The target is a NIPSNAP protein from Paenibacillus.

Target sequence: MGIVFAEYRIDAASRTDYLTWAAVLKQEHARLEVYEGTEQPNLFVEIWSGLSDEEYAALKTARIGGGGGEASDGPADGRLDGWRTMERWVVGGRGKIHMWQFKPIEAEKA

Starting nanobody, numbered sequentially along the chain: QVQLVESGGGLVQVGGSLRLSCVVSGSPFFGSDMGWYRQAPGKRREMVADIILGVLLKYAGSVKGRFTISRDNAKKTSYLQMNNVKPEDTGVYYCRLKKSRDYWGQGTQVTVSS

In silico complex, binder last:
């Protein structure tokens, strides 16, 4: 069971809007935790627990696109206006949203 | 208070089409995990279609190619388009919204007749 990590910096002027958005996101997704840097204001990290490989790929495509994933299409299907909303608050835009999947390490020999 | 209200059920002939709707109130509505489930008499409630993270569509094997799940975020509504229906599609169809907990509608009956 692994995690999906997302990291980005929010523009200071957009902090209140971002926090409102993030609060809704946490209510919508029990698998999500969101953290802020204790020494780096407005640096945020999302930790997603229990996403499958397929879920990770779909979410990454929706959040940052172009990485070999396909854009969502079709009328009224899965459109991601809520996911794209936060891009305008990110310092450096969508290209500075860093998202990766991590797996548990195996125990080292004693 | 989160509420889910299904509509659009009814009688439909074999091979016909029907569109179910689920209106969600009392909750923000974006990126959510949501889906449609059904229960035939004497059977367990089963997944029909899911939208996961607002971006990933999954279908039960028995409905692939015939049913389509979609959503309209502005109207806070999920849809299940049922095409080429079969007698085995008969049952009560429930809308599900998964957040920190599961929310279910009261269900809408779909009856497929010849």
């Amino acid at each position: 069971m692994g995690i999906v990590f997302a990291e980005y910096r929010i523009d200071a002027a957009s902090r209140t809007d971002y926090l409102t958005w993030a609060a809704v996101l946490k209510q919508e997704h029990a698998r999500l935790e969101v953290y802020e840097g204790t020494e780096q204001p407005n640096l945020f990290v999302e930790i997603w627990s229990g996403l499958s490989d397929e879920e990770y790929a779909a979410l990454k495509t929706a959040r940052i696109g172009g990485g070999g994933g396909e854009a969502s299409d079709g009328p009224a299907d899965g459109r991601l206006d809520g996911w794209r909303t936060m891009e305008r608050w990110v310092v450096g835009g969508r290209g500075k949203i860093h998202m990766w999947q991590f797996k548990p390490i195996e125990a080292e020999k004693a | 208070q989160v509420q889910l209200v299904e509509s659009g059920g009814g009688l439909v002939q074999v091979g016909g089409s029907l569109r179910l709707s689920c209106v969600v109130s009392g909750s923000p509505f974006f990126g959510s995990d949501m889906g449609w489930y059904r229960q035939a008499p004497g059977k367990r409630r089963e997944m029909v279609a899911d939208i996961i993270l607002g971006v990933l569509l999954k279908y039960a094997g028995s409905v692939k190619g015939r049913f389509t799940i979609s959503r309209d975020n502005a109207k806070k509504t999920s849809y299940l388009q049922m095409n080429n229906v079969k007698p085995e599609d008969t049952g009560v169809y429930y809308c599900r919204l998964k957040k920190s907990r599961d929310y279910w509608g009261q269900g809408t009956q779909v009856t497929v007749s010849s």

All structures and binding effects described here are computed predictions, and none has been measured.

The first step combines G31L in CDR1 with K99T in CDR3, and the pair is computed to be favorable. The binder's Gly31 offers only a backbone hydrogen bond to the target's His29. Leucine keeps that bond and adds contact with the target's Leu25, Gly82 and Trp83, a nonpolar patch suited to a hydrocarbon side chain. Thr99 still rests against the target's Glu28 but gives up lysine's salt bridge. New burial may outweigh the lost charge pair, though the edits cannot be judged separately. Both are carried forward, making this design the incumbent, the best so far.

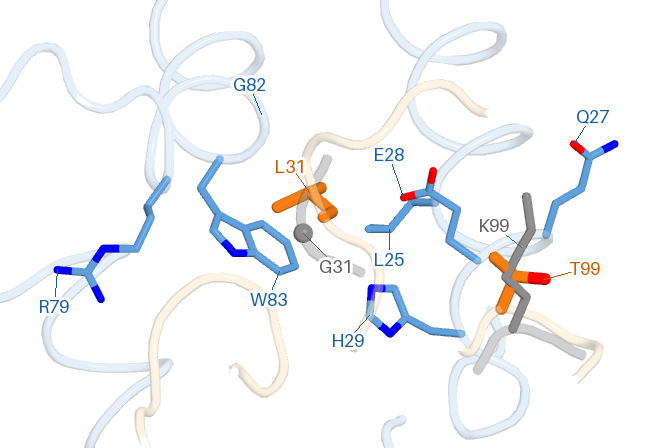
G31L and K99T near the target's Leu25, Glu28, His29 and Trp83, with old side chains gray, new ones orange and target residues blue. These views use one predicted model apiece and draw its polar contacts as dashes; some don't hold up in repeat predictions, and the text doesn't count them.

Next, P28V in CDR1 leaves predicted affinity essentially unchanged. Proline and valine, both compact and nonpolar, lie against the target's Val24, so the edit exchanges similar surfaces. A contact between the binder's Arg71 and the target's Arg79 disappears at no evident cost. The incumbent keeps Pro28.

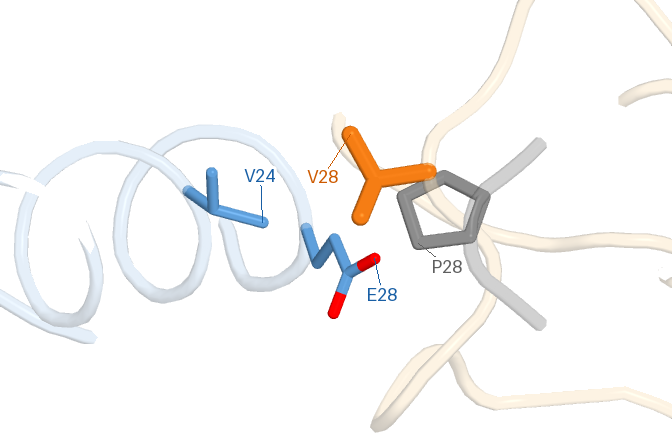
P28V beside the target's Val24 and Glu28.

Together, I52S and L53Q in CDR2 and S100Y in CDR3 come out far behind in the prediction. In the incumbent, Ile52 leans on the target's Glu55, and Leu53 nestles among the target's Trp48, Leu51 and Leu59 while its backbone bonds to Trp83. The binder's Ser100 shares a backbone hydrogen bond with the target's Gln27. The variant cannot be placed reliably, so its contacts are unknown. Putting polar groups into a hydrophobic site is a plausible cause, and all three edits are dropped.

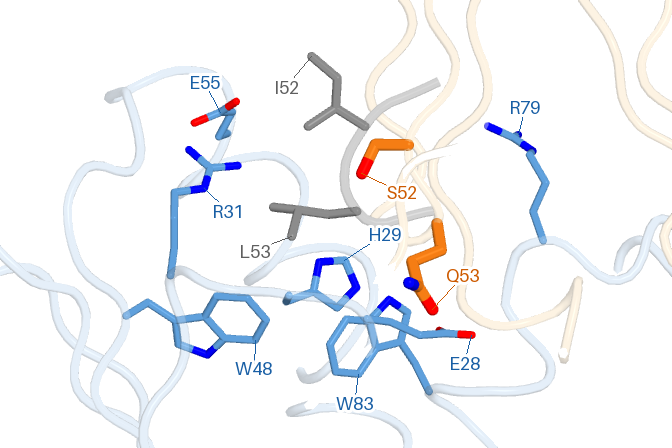
L53Q and I52S laid onto the earlier design's pose, near the target's Trp48, Glu55 and Trp83.

On its own, the CDR2 edit L56K is expected to reduce affinity sharply. The binder's Leu56 lies along a target helix, against Glu54, Glu55 and Ala58. Lysine might seem a natural partner for the glutamates, yet the model finds no dependable binding arrangement. Leucine probably covers the nonpolar parts of these residues in a way that a flexible, charged side chain cannot. Leu56 stays.

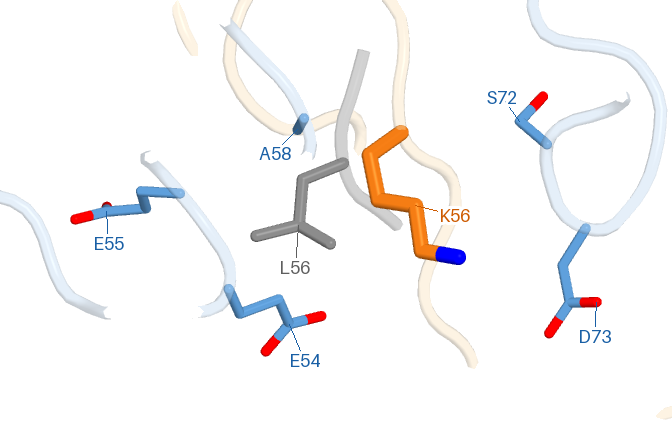
L56K near the target's Glu54, Glu55 and Ala58.

The following step joins F29Y and F30Y in CDR1 with L53D, and is computed to be strongly unfavorable. Beforehand, the binder's Phe29 only grazes the target's Glu28, while Phe30 meets the target's Val24 and Gly82. The variant's position on the target is uncertain. Burying aspartate in the hydrophobic site of Leu53 would be costly, although the added hydroxyls may contribute too. The incumbent stands.

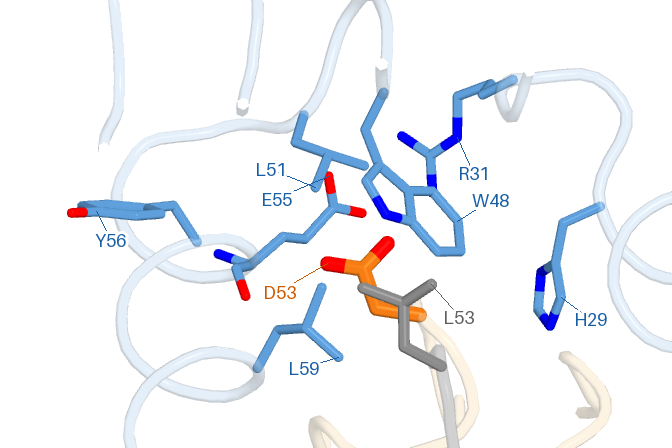
L53D laid onto the earlier design's pose, near the target's Trp48, Leu51 and Leu59.

With S100R alone, the design comes out ahead in the prediction. Serine's backbone bond to the target's Gln27 gives way to a hydrogen bond from arginine to the backbone of the target's Lys26, plus contact with the target's Ala30. The longer side chain apparently reaches the place where a helix turns into a loop, and where backbone carbonyls are often available to a donor. The binder's Leu53 also picks up contact with the target's Glu55. This design becomes the incumbent.

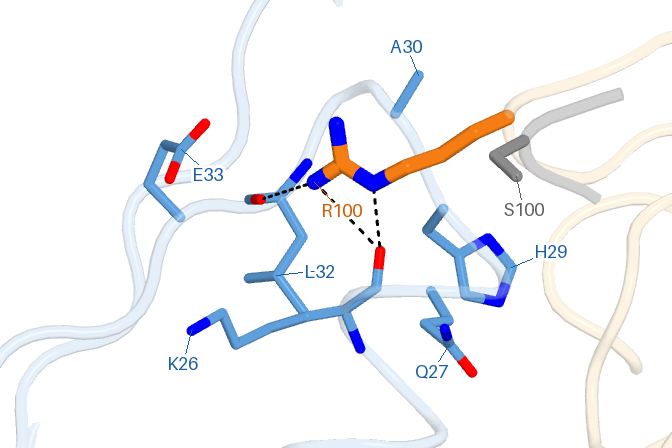
S100R near the target's Lys26, Gln27 and Ala30.

Adding F30G and S32A in CDR1 together with R100H is expected to enhance affinity. The binder's Phe30 surrenders its contacts with the target's Trp21, Val24 and Gly82, but the backbones of Gly30 and Leu31 now bond to the target's Glu28. Ala32 touches that glutamate where serine formed a hydrogen bond. His100 preserves arginine's contacts and adds the target's Gln27. Smaller side chains may let CDR1 settle around the glutamate, but no single edit can be credited. All three enter the incumbent.

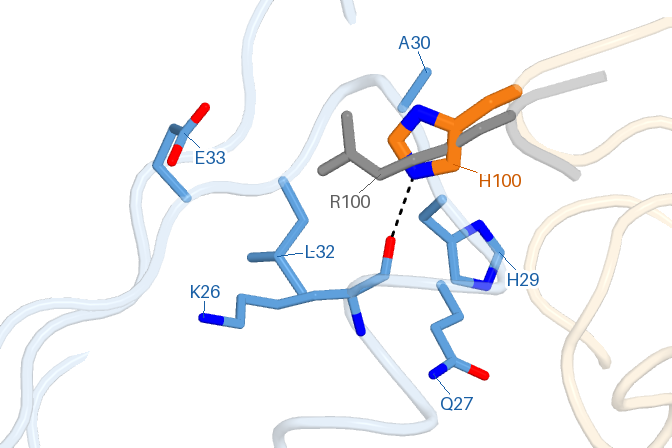
R100H near the target's Lys26, Gln27 and Ala30.

The CDR2 pair L57Y and K58R makes no appreciable difference to the prediction. The binder's Leu57 touches the target's Arg79, whereas tyrosine lies against the target's Gly74 and Pro75. Lys58 forms a salt bridge with the target's Glu54, which arginine only brushes. A gain may offset a loss, or neither position may matter much. Neither edit is kept.

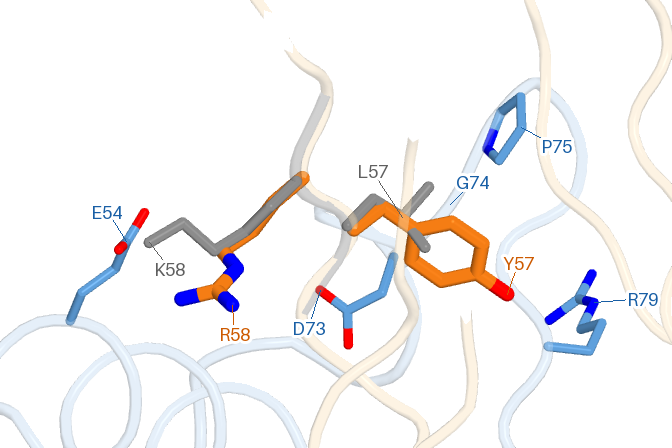
L57Y and K58R near the target's Glu54, Gly74, Pro75 and Arg79.

Combining L31F with I52V is computed to be highly unfavorable. Phenylalanine retains leucine's contacts and extends to the target's Trp21 and His29, while valine still meets the target's Glu55. Elsewhere, the binder's Pro28 loses the target's Glu28, and Lys58 loses its salt bridge. The larger ring or the shorter valine may disturb how the loops sit, so touching more residues need not mean a better fit. The incumbent is retained.

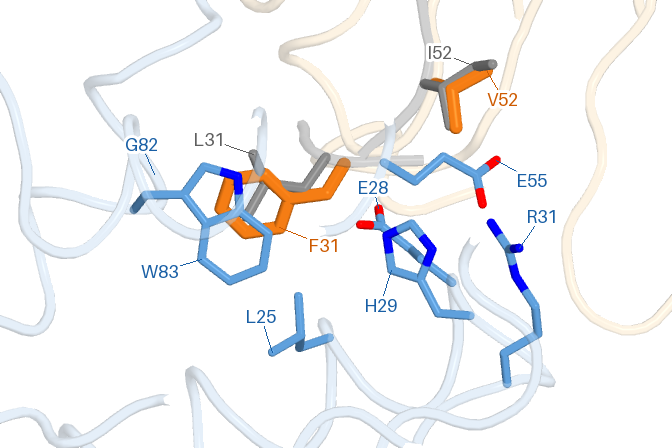
L31F and I52V near the target's Leu25, His29, Glu55 and Trp83.

A step with A32G and the CDR3 edit K98S falls behind in the prediction. The binder's Ala32 sits against the target's Glu28, but glycine makes only faint contact with Glu28 and His29. Position 98 hardly reaches the target with either side chain. Losing the methyl group and loosening CDR1 could explain the result, though Lys98 might also support the binder's own structure. Both edits are discarded.

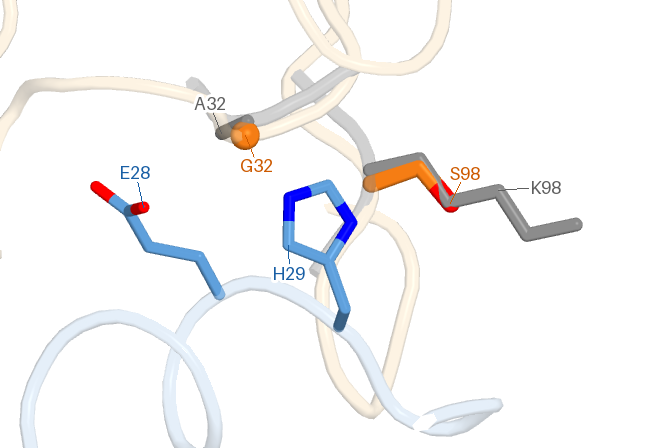
A32G and K98S beside the target's Glu28 and His29.

In CDR2, G54D is expected to reduce affinity. The binder's Gly54 skims the target's Arg79 and Leu80, whereas aspartate contacts Leu80 and bonds to the backbone of the target's Gly82. Meanwhile, the binder's Pro28 loses the target's Gln27 and Glu28. The local gains do not explain the outcome; partly burying a charge or straining a turn that suits glycine might. Gly54 remains.

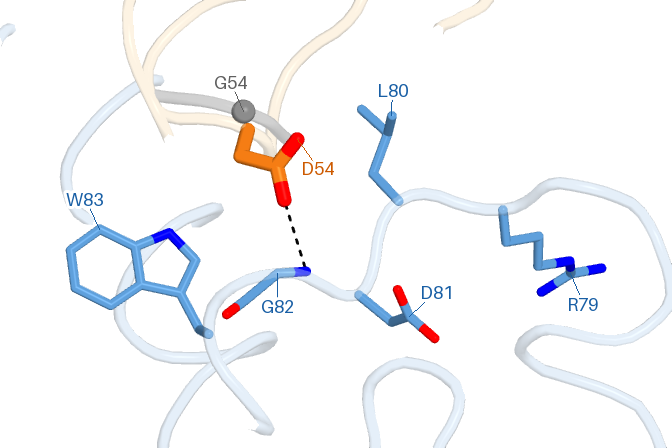
G54D near the target's Arg79, Leu80 and Gly82.

When L31F is joined by D33G in CDR1 and I52Y, the design comes out far behind in the prediction. The edits enlarge the binder's Leu31 and Ile52, both already against the target, and strip Asp33, which by now only grazes the target's His29 and Arg31. No trustworthy arrangement emerges. Crowding is a reasonable guess, but Phe31 has again been tested only alongside other edits. The incumbent is unchanged.

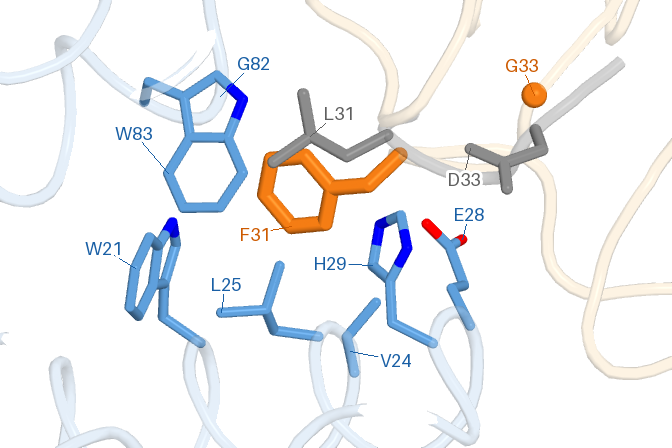
L31F and D33G near the target's Trp21, Leu25, His29 and Trp83.

By itself, T99R is computed to be unfavorable. Threonine rests on the target's Glu28, while arginine bonds to the backbone of the target's Gln27 and forms no salt bridge with the glutamate. A compact side chain seems to serve better here than a long, positive one, in keeping with the first step. Thr99 is kept.

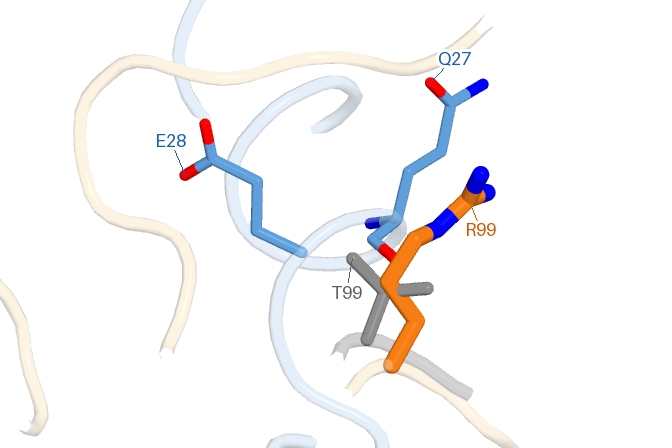
T99R beside the target's Gln27 and Glu28.

The combination of L31S, L57S and T99N comes out level in the prediction. Ser31 loses leucine's contact with the target's Leu25 and Gly82, but keeps Trp83 and the backbone bonds while adding hydrogen bonds to the target's Glu28 and His29. Ser57 lets go of the target's Arg79, and Asn99 meets Glu28 as threonine does. Polar bonds may therefore compensate for lost burial at position 31. The incumbent stays.

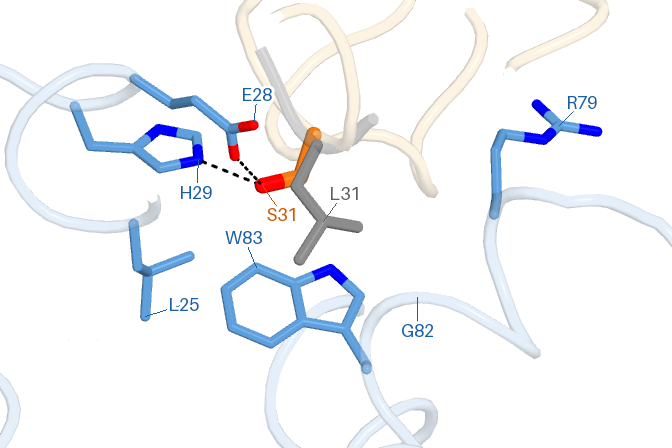
L31S near the target's Leu25, Glu28, His29 and Trp83.

Paired in CDR1, F29H and G30N are expected to reduce affinity greatly. The new histidine contacts the target's Gln27 and Glu28, where phenylalanine made only glancing contact, and asparagine adds a side-chain hydrogen bond to Glu28. However, the binder shifts, and its Pro28 loses the target's Val24, Gln27 and Glu28. The new interactions appear to come at the expense of the loop's overall fit, and the edits are dropped.

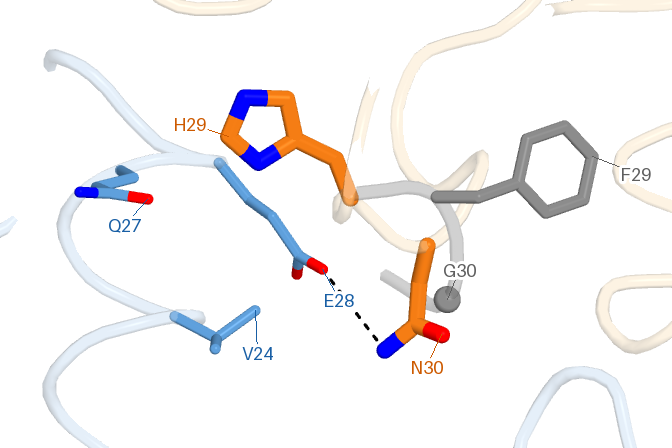
G30N and F29H near the target's Val24, Gln27 and Glu28.

The single edit G30A is computed to be neutral. Alanine makes the same backbone hydrogen bond to the target's Glu28 as glycine, suggesting that a methyl group fits but adds nothing. The incumbent keeps Gly30.

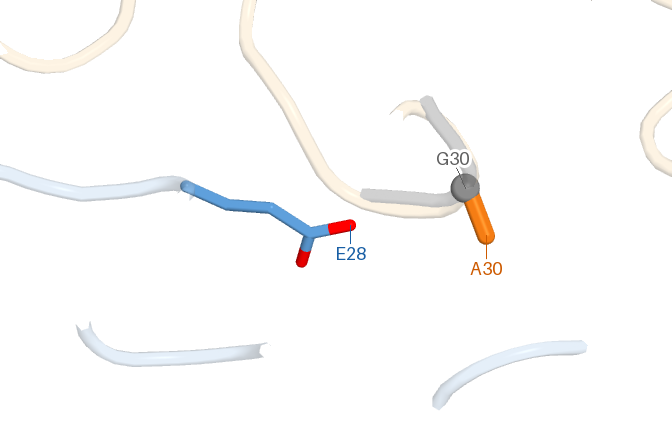
G30A beside the target's Glu28.

A32L with L56Y is computed to be very unfavorable. Leu32 touches the target's Glu28 just as alanine does, while Tyr56 keeps the target's Glu54 and Ala58 but loses Glu55. The binder's Leu53 also loses Glu55, its Pro28 loses Glu28, and the Lys58 salt bridge breaks. Extra bulk at either site may pry the loops away. Neither edit is adopted.

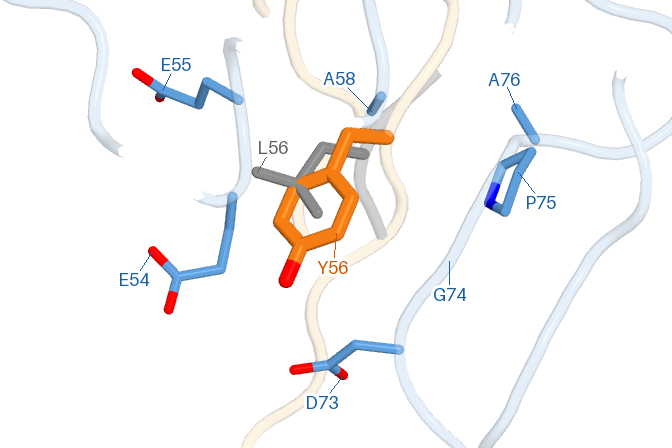
L56Y near the target's Glu54, Glu55 and Ala58.

The edit L31I comes out behind in the prediction. Isoleucine matches leucine's contacts with the target's Leu25, Gly82 and Trp83, along with its backbone bonds, so these do not explain the difference. The binder's Pro28 does lose the target's Gln27 and Glu28, hinting that branching close to the backbone alters the shape of CDR1. Leu31 is retained.

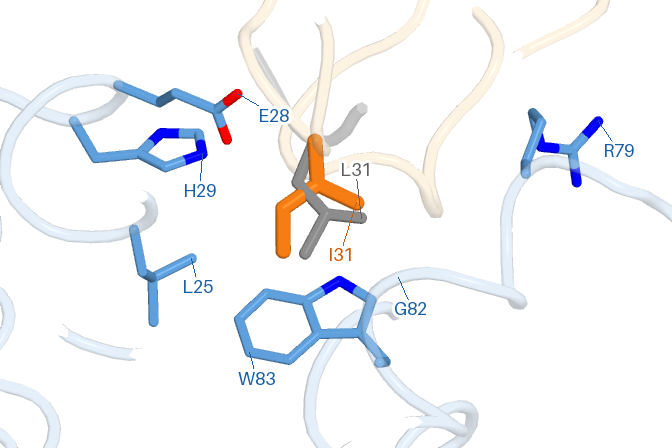
L31I near the target's Leu25, Gly82 and Trp83.

The best design overall is the incumbent from the seventh step. It differs from the start by F30G, G31L, S32A, K99T and S100H, and comes out far ahead of it in the prediction, with a confidently modelled interface.

Final sequence: QVQLVESGGGLVQVGGSLRLSCVVSGSPFGLADMGWYRQAPGKRREMVADIILGVLLKYAGSVKGRFTISRDNAKKTSYLQMNNVKPEDTGVYYCRLKTHRDYWGQGTQVTVSS

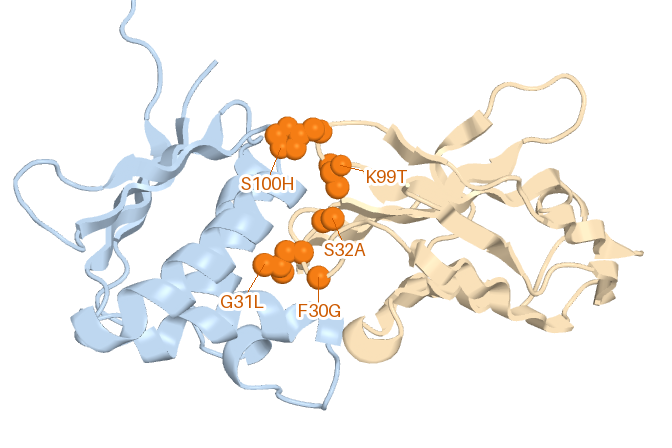
The whole final complex, with the target pale blue, the binder pale orange and side chains that differ from the start as orange spheres.

For this target, the predictions favor a CDR1 whose backbone bonds to the target's Glu28 and His29, with glycine or alanine at binder position 30 and alanine at 32. At position 31 they favor leucine against the target's Leu25, Gly82 and Trp83, although serine is tolerated in one combination. In CDR2 they favor keeping Ile52, Leu53 and Leu56 against the target's Trp48, Leu51 and the helix bearing Glu55, with glycine at 54. Position 57 appears permissive. CDR3 does best with a compact, neutral residue at 99 and a donor such as histidine or arginine at 100, reaching the backbone of the target's Lys26.

The predictions disfavor added charge at binder positions 54, 56 and 99, even near the target's glutamates, and isoleucine at 31. On evidence from combined edits only, they also disfavor polar residues at 53 and greater bulk at 31, 32, 52 or 56. Extra contacts tend not to pay when neighboring residues lose their hold on the target.